# Mutating a minibinder against a WIAG-tail domain

The target was the WIAG-tail domain from Paenibacillus.

Target sequence: MSHGAITAEHVSQGAIGPEHVSQGAISSEHVSLGVITPEHCTFSSIRTTSTRTSALQQFGMSSFAFRELDEKIELTIQFEEAYPHENYVFVAMTNHSSCYAVLKSQFADHVVIEIIRIRIGPQPEGSVSWIVIG

Starting binder: SSSGMSLAEALPVVMMIENPNMSAEMWQQAMAQAEALSEQQREILRDWFRDNKDELRMRARMYLEDNPELRRAFDEFLDEQ

Predicted complex (target, then binder):
Amino acid sequence: MSHGAITAEHVSQGAIGPEHVSQGAISSEHVSLGVITPEHCTFSSIRTTSTRTSALQQFGMSSFAFRELDEKIELTIQFEEAYPHENYVFVAMTNHSSCYAVLKSQFADHVVIEIIRIRIGPQPEGSVSWIVIG
Amino acid sequence: SSSGMSLAEALPVVMMIENPNMSAEMWQQAMAQAEALSEQQREILRDWFRDNKDELRMRARMYLEDNPELRRAFDEFLDEQ
């Protein structure tokens, strides 16, 4: 097959599908620098194929807002997939140095957390980012 | 330790891959929580890193290209798991 016989203008958008590409045919040299971006990679979950005990990783972000004088609020973080047990790792962080998350309860398919502000300030809203691995 | 990157440091790196706009405050909160994990929870994380090291190495190479020192430290951490 000669080099350059097929170019981009010969192929309509979306014409090439998985069935047209043999397993392993695409390697790093076939991908231009910078073509793969975070939008091409969805990392909502990681599973190993090795065992049923392989840890599932999930992540997300939730918004919160304090009422004027509240020092803490309660949030429920619902997982997309339940764990077979409650011994998983859960870590959460807010986008404000004056607010932090505290884990209250762990369940197979959700956690209950509190967002606590150490001082009442002019910006009562924020987001909490979280990861769970179990 | 001789590895340079601790388990408590490695978990925020994974969260940075998922949230590339992670601030210093977010990183510090994640690290503090990771440092407070029980030994049982730490073992879950070590197993997870070990079981997923190839996938995590690939993601780090894609998402940490602007921070080669962090990528190298994370690669070394994974090699030790």

Every structure and every change in binding described here came from computation rather than experiment.

## L to A at position 37, N to G at position 52

The starting binder served as the first parent, the design to beat. Its loop residue L37 rested on target V89, and N52, in helix 3, on target I46. The predicted effect was strongly negative. No reliable pose emerged; alanine may have given up nonpolar contact, or glycine loosened the helix.

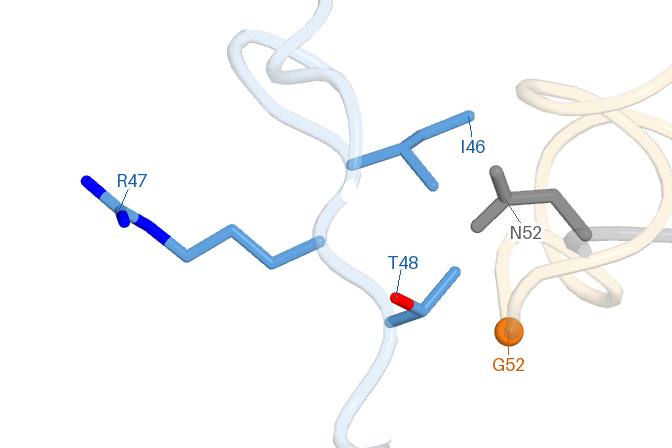
N to G at position 52 near target I46, R47 and T48, with the old side chain gray, the new orange and the target blue. Here and below, any dashes link polar atoms that lie close in one sampled model; the text counts only contacts that most of the models share.

## Q to Y at position 33, L to P at position 56

Binder Q33, in helix 2, touched target V91 and A92 and hydrogen-bonded to the A92 backbone; binder L56 touched target I46. This pair had a large negative predicted effect. The complex could not be modelled confidently. Tyrosine may have crowded the interface, and proline often breaks helices.

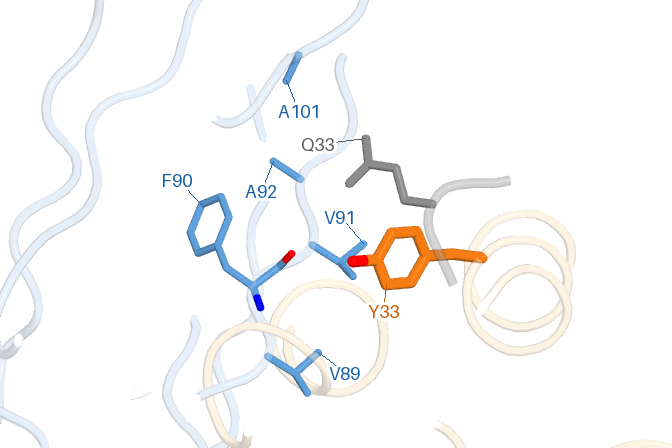
Q to Y at position 33 beside target V91 and A92.

## W to Y at position 48

In helix 3, binder W48 lay against target I46, A55, Q57 and I133. The predicted effect was neutral, so the parent stayed. Tyrosine kept A55 and I133 and hydrogen-bonded to Q57, perhaps offsetting the loss of I46.

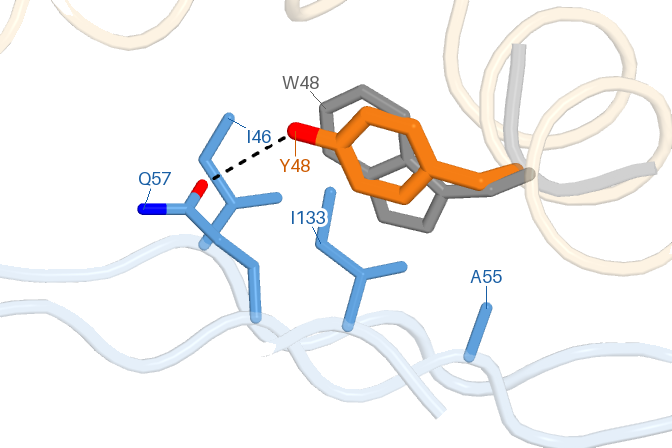
W to Y at position 48 among target I46, A55, Q57 and I133.

## N to G at position 19, L to K at position 45

Binder N19, in a loop, grazed target M61 and S129, while binder L45 leaned on target I133. Together the mutations had a sharply negative predicted effect. Placement became uncertain, possibly because lysine brought charge to a nonpolar contact or glycine slackened the loop.

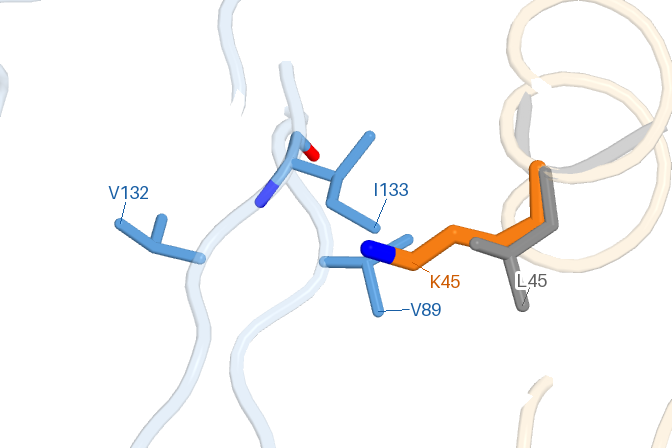
L to K at position 45 near target V89 and I133.

## Q to D at position 40, L to Y at position 45

Both sites lay in binder helix 3, where Q40 brushed target N87 and L45 met target I133. The predicted effect was heavily negative. Again no dependable pose appeared. Position 45 may have needed a compact, nonpolar residue, though neither substitution there was tested alone.

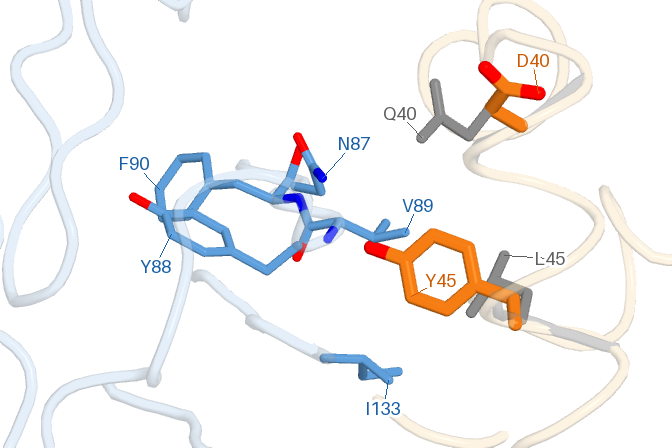
L to Y at position 45 and Q to D at position 40 near target N87, V89 and I133.

## E to N at position 18, L to M at position 56

Binder E18, in helix 1, touched target F43 and F59, and binder L56 touched target I46. The predicted effect was negligible, leaving the parent in place. Asparagine kept only F59, and several helix 3 contacts with I46 vanished. Either those mattered little or a new salt bridge, from binder D47 to target R52, compensated.

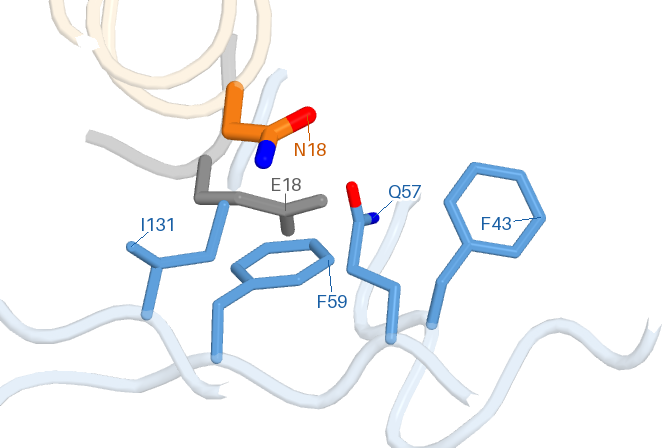
E to N at position 18 beside target F43 and F59.

## Q to S at position 33

The parent's Q33 sat against target V91 and hydrogen-bonded to the backbone of A92. Serine had a positive predicted effect, and this mutant became the parent. Both interactions survived, while binder Q29, A30 and L37 gained contact with target T94, M93 and V91, respectively. The shorter side chain probably let helix 2 settle closer.

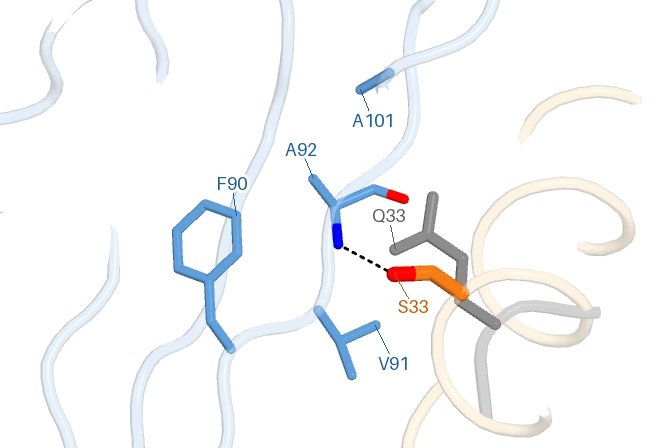
Q to S at position 33 beside target V91 and A92.

## L to M at position 11, N to F at position 19

Binder L11, in helix 1, contacted target V91 and I131; binder N19 only skimmed target M61, M93 and S129. The predicted effect was positive, and both mutations were carried forward. Methionine kept just V91, but phenylalanine spread across F59, G60, M61, M93 and S129. Covering that largely nonpolar patch plausibly helped, though neither mutation was isolated.

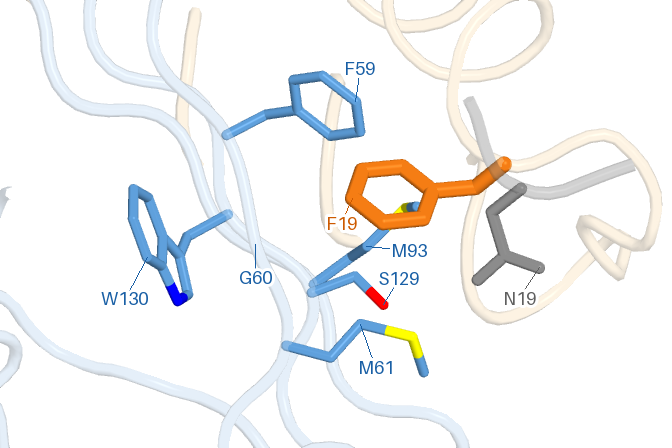
N to F at position 19 among target F59, M61, M93 and S129.

## Q to L at position 29, W to Y at position 48

From helix 2, binder Q29 touched target M93, T94 and Y100, hydrogen-bonding to T94 and to the backbones of T94, H96 and C99. Binder W48 covered target A55, Q57 and I133. A large negative effect was predicted. No trustworthy pose remained. Since Y48 had been tolerated in an earlier parent, suspicion fell on leucine, whose side chain cannot form hydrogen bonds.

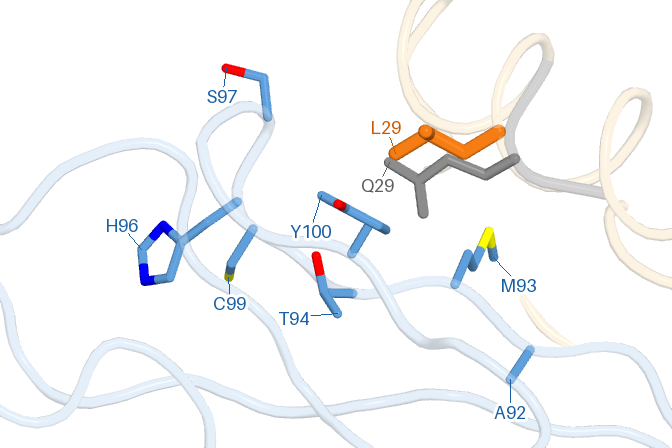
Q to L at position 29 beside target T94, H96 and C99.

## E to D at position 25, L to Q at position 37

Binder E25, in helix 2, rested on target S97, and binder L37 on target V89. For this mutant the predicted effect was negative. Both contacts persisted, and glutamine added a hydrogen bond to the backbone of target F90. The contacts did not explain the decline, although burying a polar group against valine may have been costly.

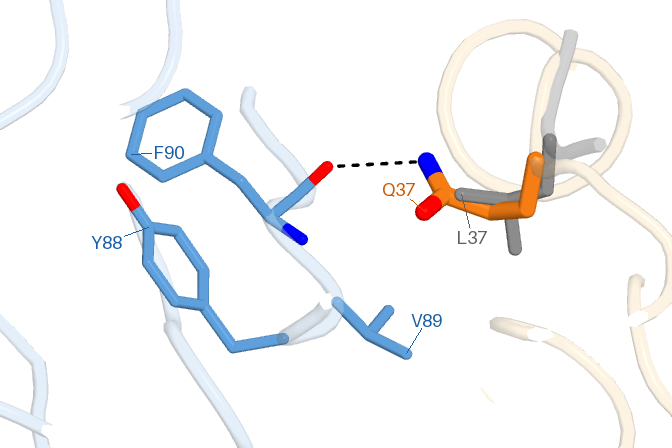
L to Q at position 37 near target V89 and F90.

## E to L at position 18, W to F at position 27

Binder E18 now hydrogen-bonded to target Q57 and touched F59; binder W27, in helix 2, had no lasting target contact. The pair had a positive predicted effect and entered the parent. Leucine kept only F59, and F27 stayed off the interface. Binder Q41 gained a hydrogen bond to target N87, and binder I44 reached target I133. Leucine may have suited the aromatic ring better, but F27 could have acted through the binder's fold.

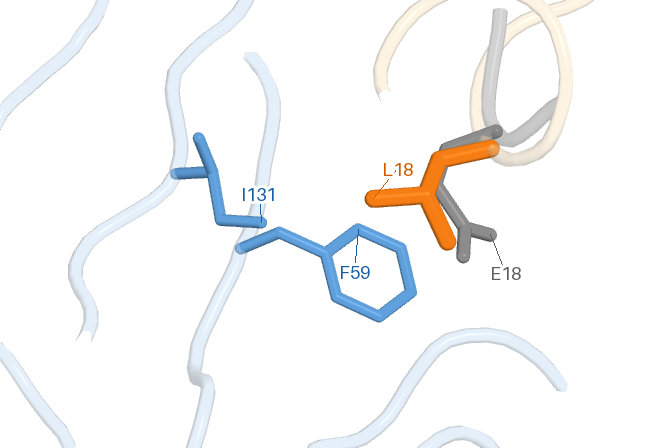
E to L at position 18 beside target F59 and I131.

## S to L at position 38, Q to F at position 41

The binder's loop residue S38 hardly reached target N87, whereas its Q41, in helix 3, hydrogen-bonded to target N87, Q106 and the Y88 backbone. The predicted effect was markedly negative. The mutant found no convincing pose, perhaps because bulky nonpolar groups faced a polar site without supplying those bonds.

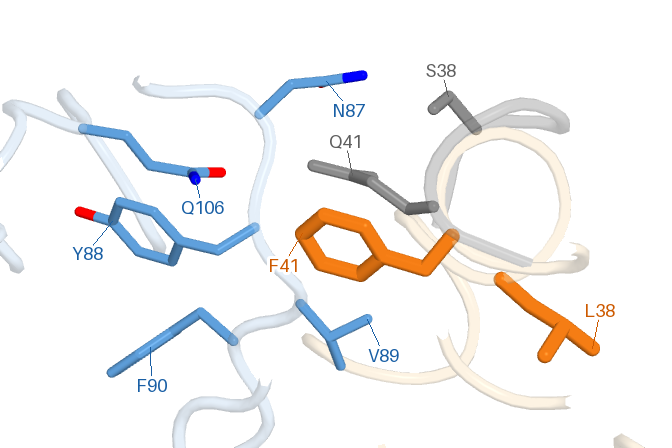
Q to F at position 41 and S to L at position 38 near target N87, Y88 and Q106.

## M to V at position 15, L to Y at position 18

In helix 1, binder M15 spanned target M93, S129, W130 and I131, and binder L18 lay on target F59. These mutations had a strongly negative predicted effect. Valine reached only M93. Tyrosine added I46, I131 and a hydrogen bond to Q57, but the pose shifted, and binder F19 and M22 left target M93. Shrinking one residue while enlarging its neighbor probably upset the fit.

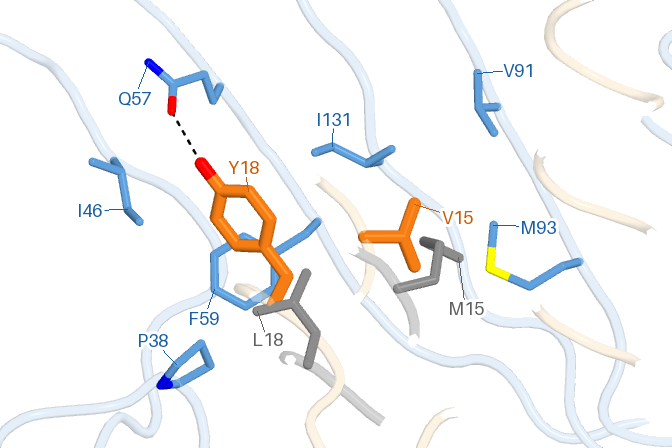
L to Y at position 18 and M to V at position 15 near target F59, M93 and I131.

## W to L at position 48, N to F at position 52

Binder W48 covered target A55, Q57 and I133, while binder N52 no longer touched the target consistently. The predicted effect was large and negative. With no reliable pose, the cause stayed open: leucine may have been too small to replace an aromatic ring, or phenylalanine too bulky.

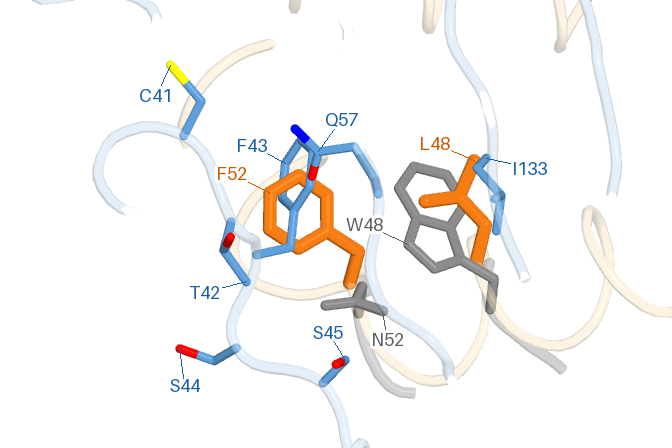
W to L at position 48 and N to F at position 52 near target F43, Q57 and I133.

## L to R at position 18, S to Q at position 33

Binder L18 rested on target F59; binder S33 touched target V91 and hydrogen-bonded to the A92 backbone. A steeply negative effect was predicted. Arginine kept F59, and glutamine bonded to the A92 and A101 backbones but lost V91. The pose moved, separating binder A30 from target M93, so the longer Q33 may have propped helix 2 away.

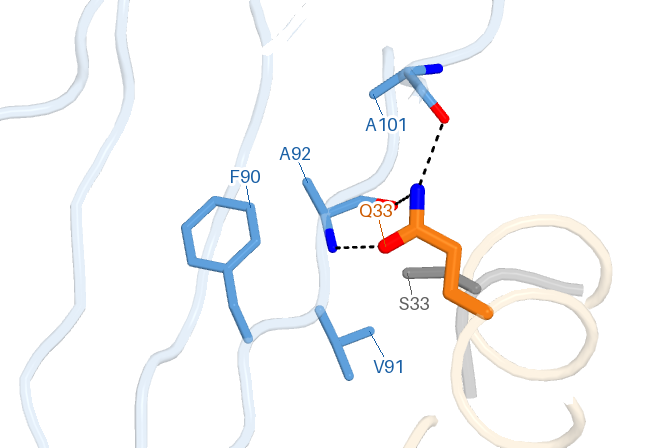
S to Q at position 33 near target V91, A92 and A101.

## L to E at position 18, S to Q at position 33

This mutant restored the starting residues in place of binder L18, on target F59, and S33, on target V91 and A92. The predicted effect was negative. Glutamate regained its hydrogen bond to target Q57, but the pose shifted, and binder Q41 and I44 lost target N87 and I133. Those losses may have outweighed the added bonds. With Q33 common to both mutants, glutamate was less damaging at position 18 than arginine.

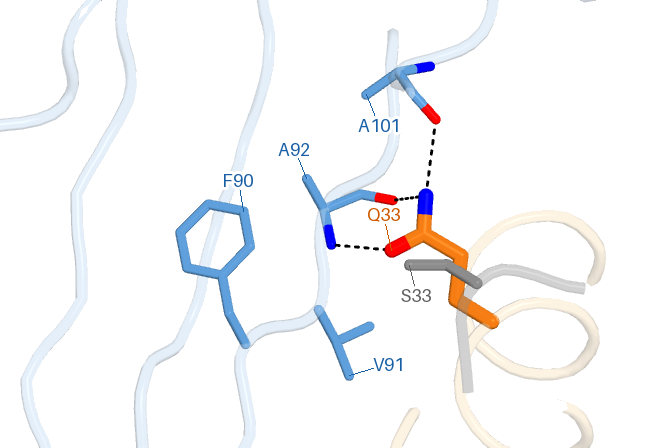
S to Q at position 33 beside target F90, V91, A92 and A101.

## Q to E at position 40

Binder Q40 hydrogen-bonded to target N87. The predicted effect was essentially neutral, and the parent was retained. Although the pose shifted, glutamate kept the bond, presumably because either side chain can accept one.

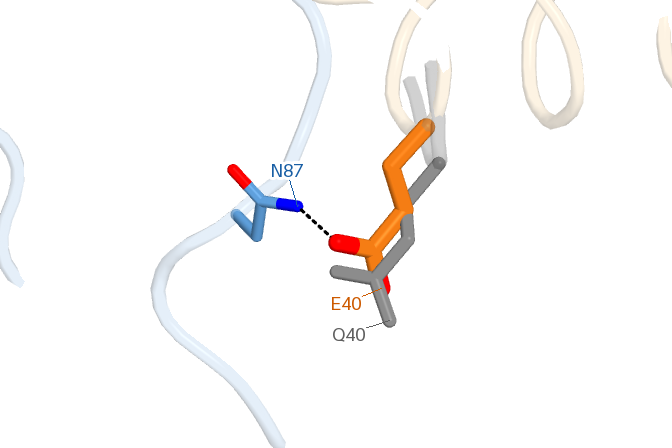
Q to E at position 40 beside target N87.

## What the target wanted

The best design carried M11, L18, F19, F27 and S33. Its interface was modelled confidently, and its predicted binding was far better than the starting binder's.

Final binder: SSSGMSLAEAMPVVMMILFPNMSAEMFQQAMASAEALSEQQREILRDWFRDNKDELRMRARMYLEDNPELRRAFDEFLDEQ

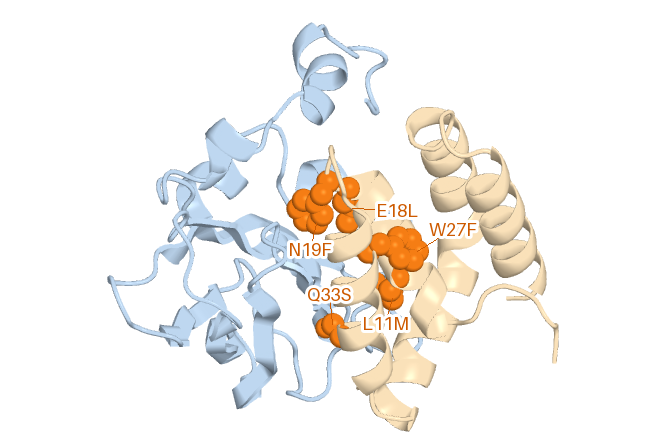
The final complex, with the target pale blue, the binder pale orange and the mutated side chains as orange spheres.

The predictions favored nonpolar cover over target F59, M61, M93 and I131, supplied by a long methionine at binder position 15, leucine at 18 and phenylalanine at 19. They favored a small serine at 33 against target V91 and A92, leucines at 37 and 45, and an aromatic ring at 48 against target I133. Glutamines at binder positions 29 and 41 supplied the polar anchors, bonding around target T94 and N87, while position 40 accepted glutamine or glutamate.

The predictions disfavored nonpolar replacements for those anchors, larger residues at 33, arginine at 18, and glycine or proline in helix 3. Most of these warnings came from paired mutations, so individual blame remained uncertain. Extra hydrogen bonds did not ensure better predicted binding, especially when the surrounding contacts slipped.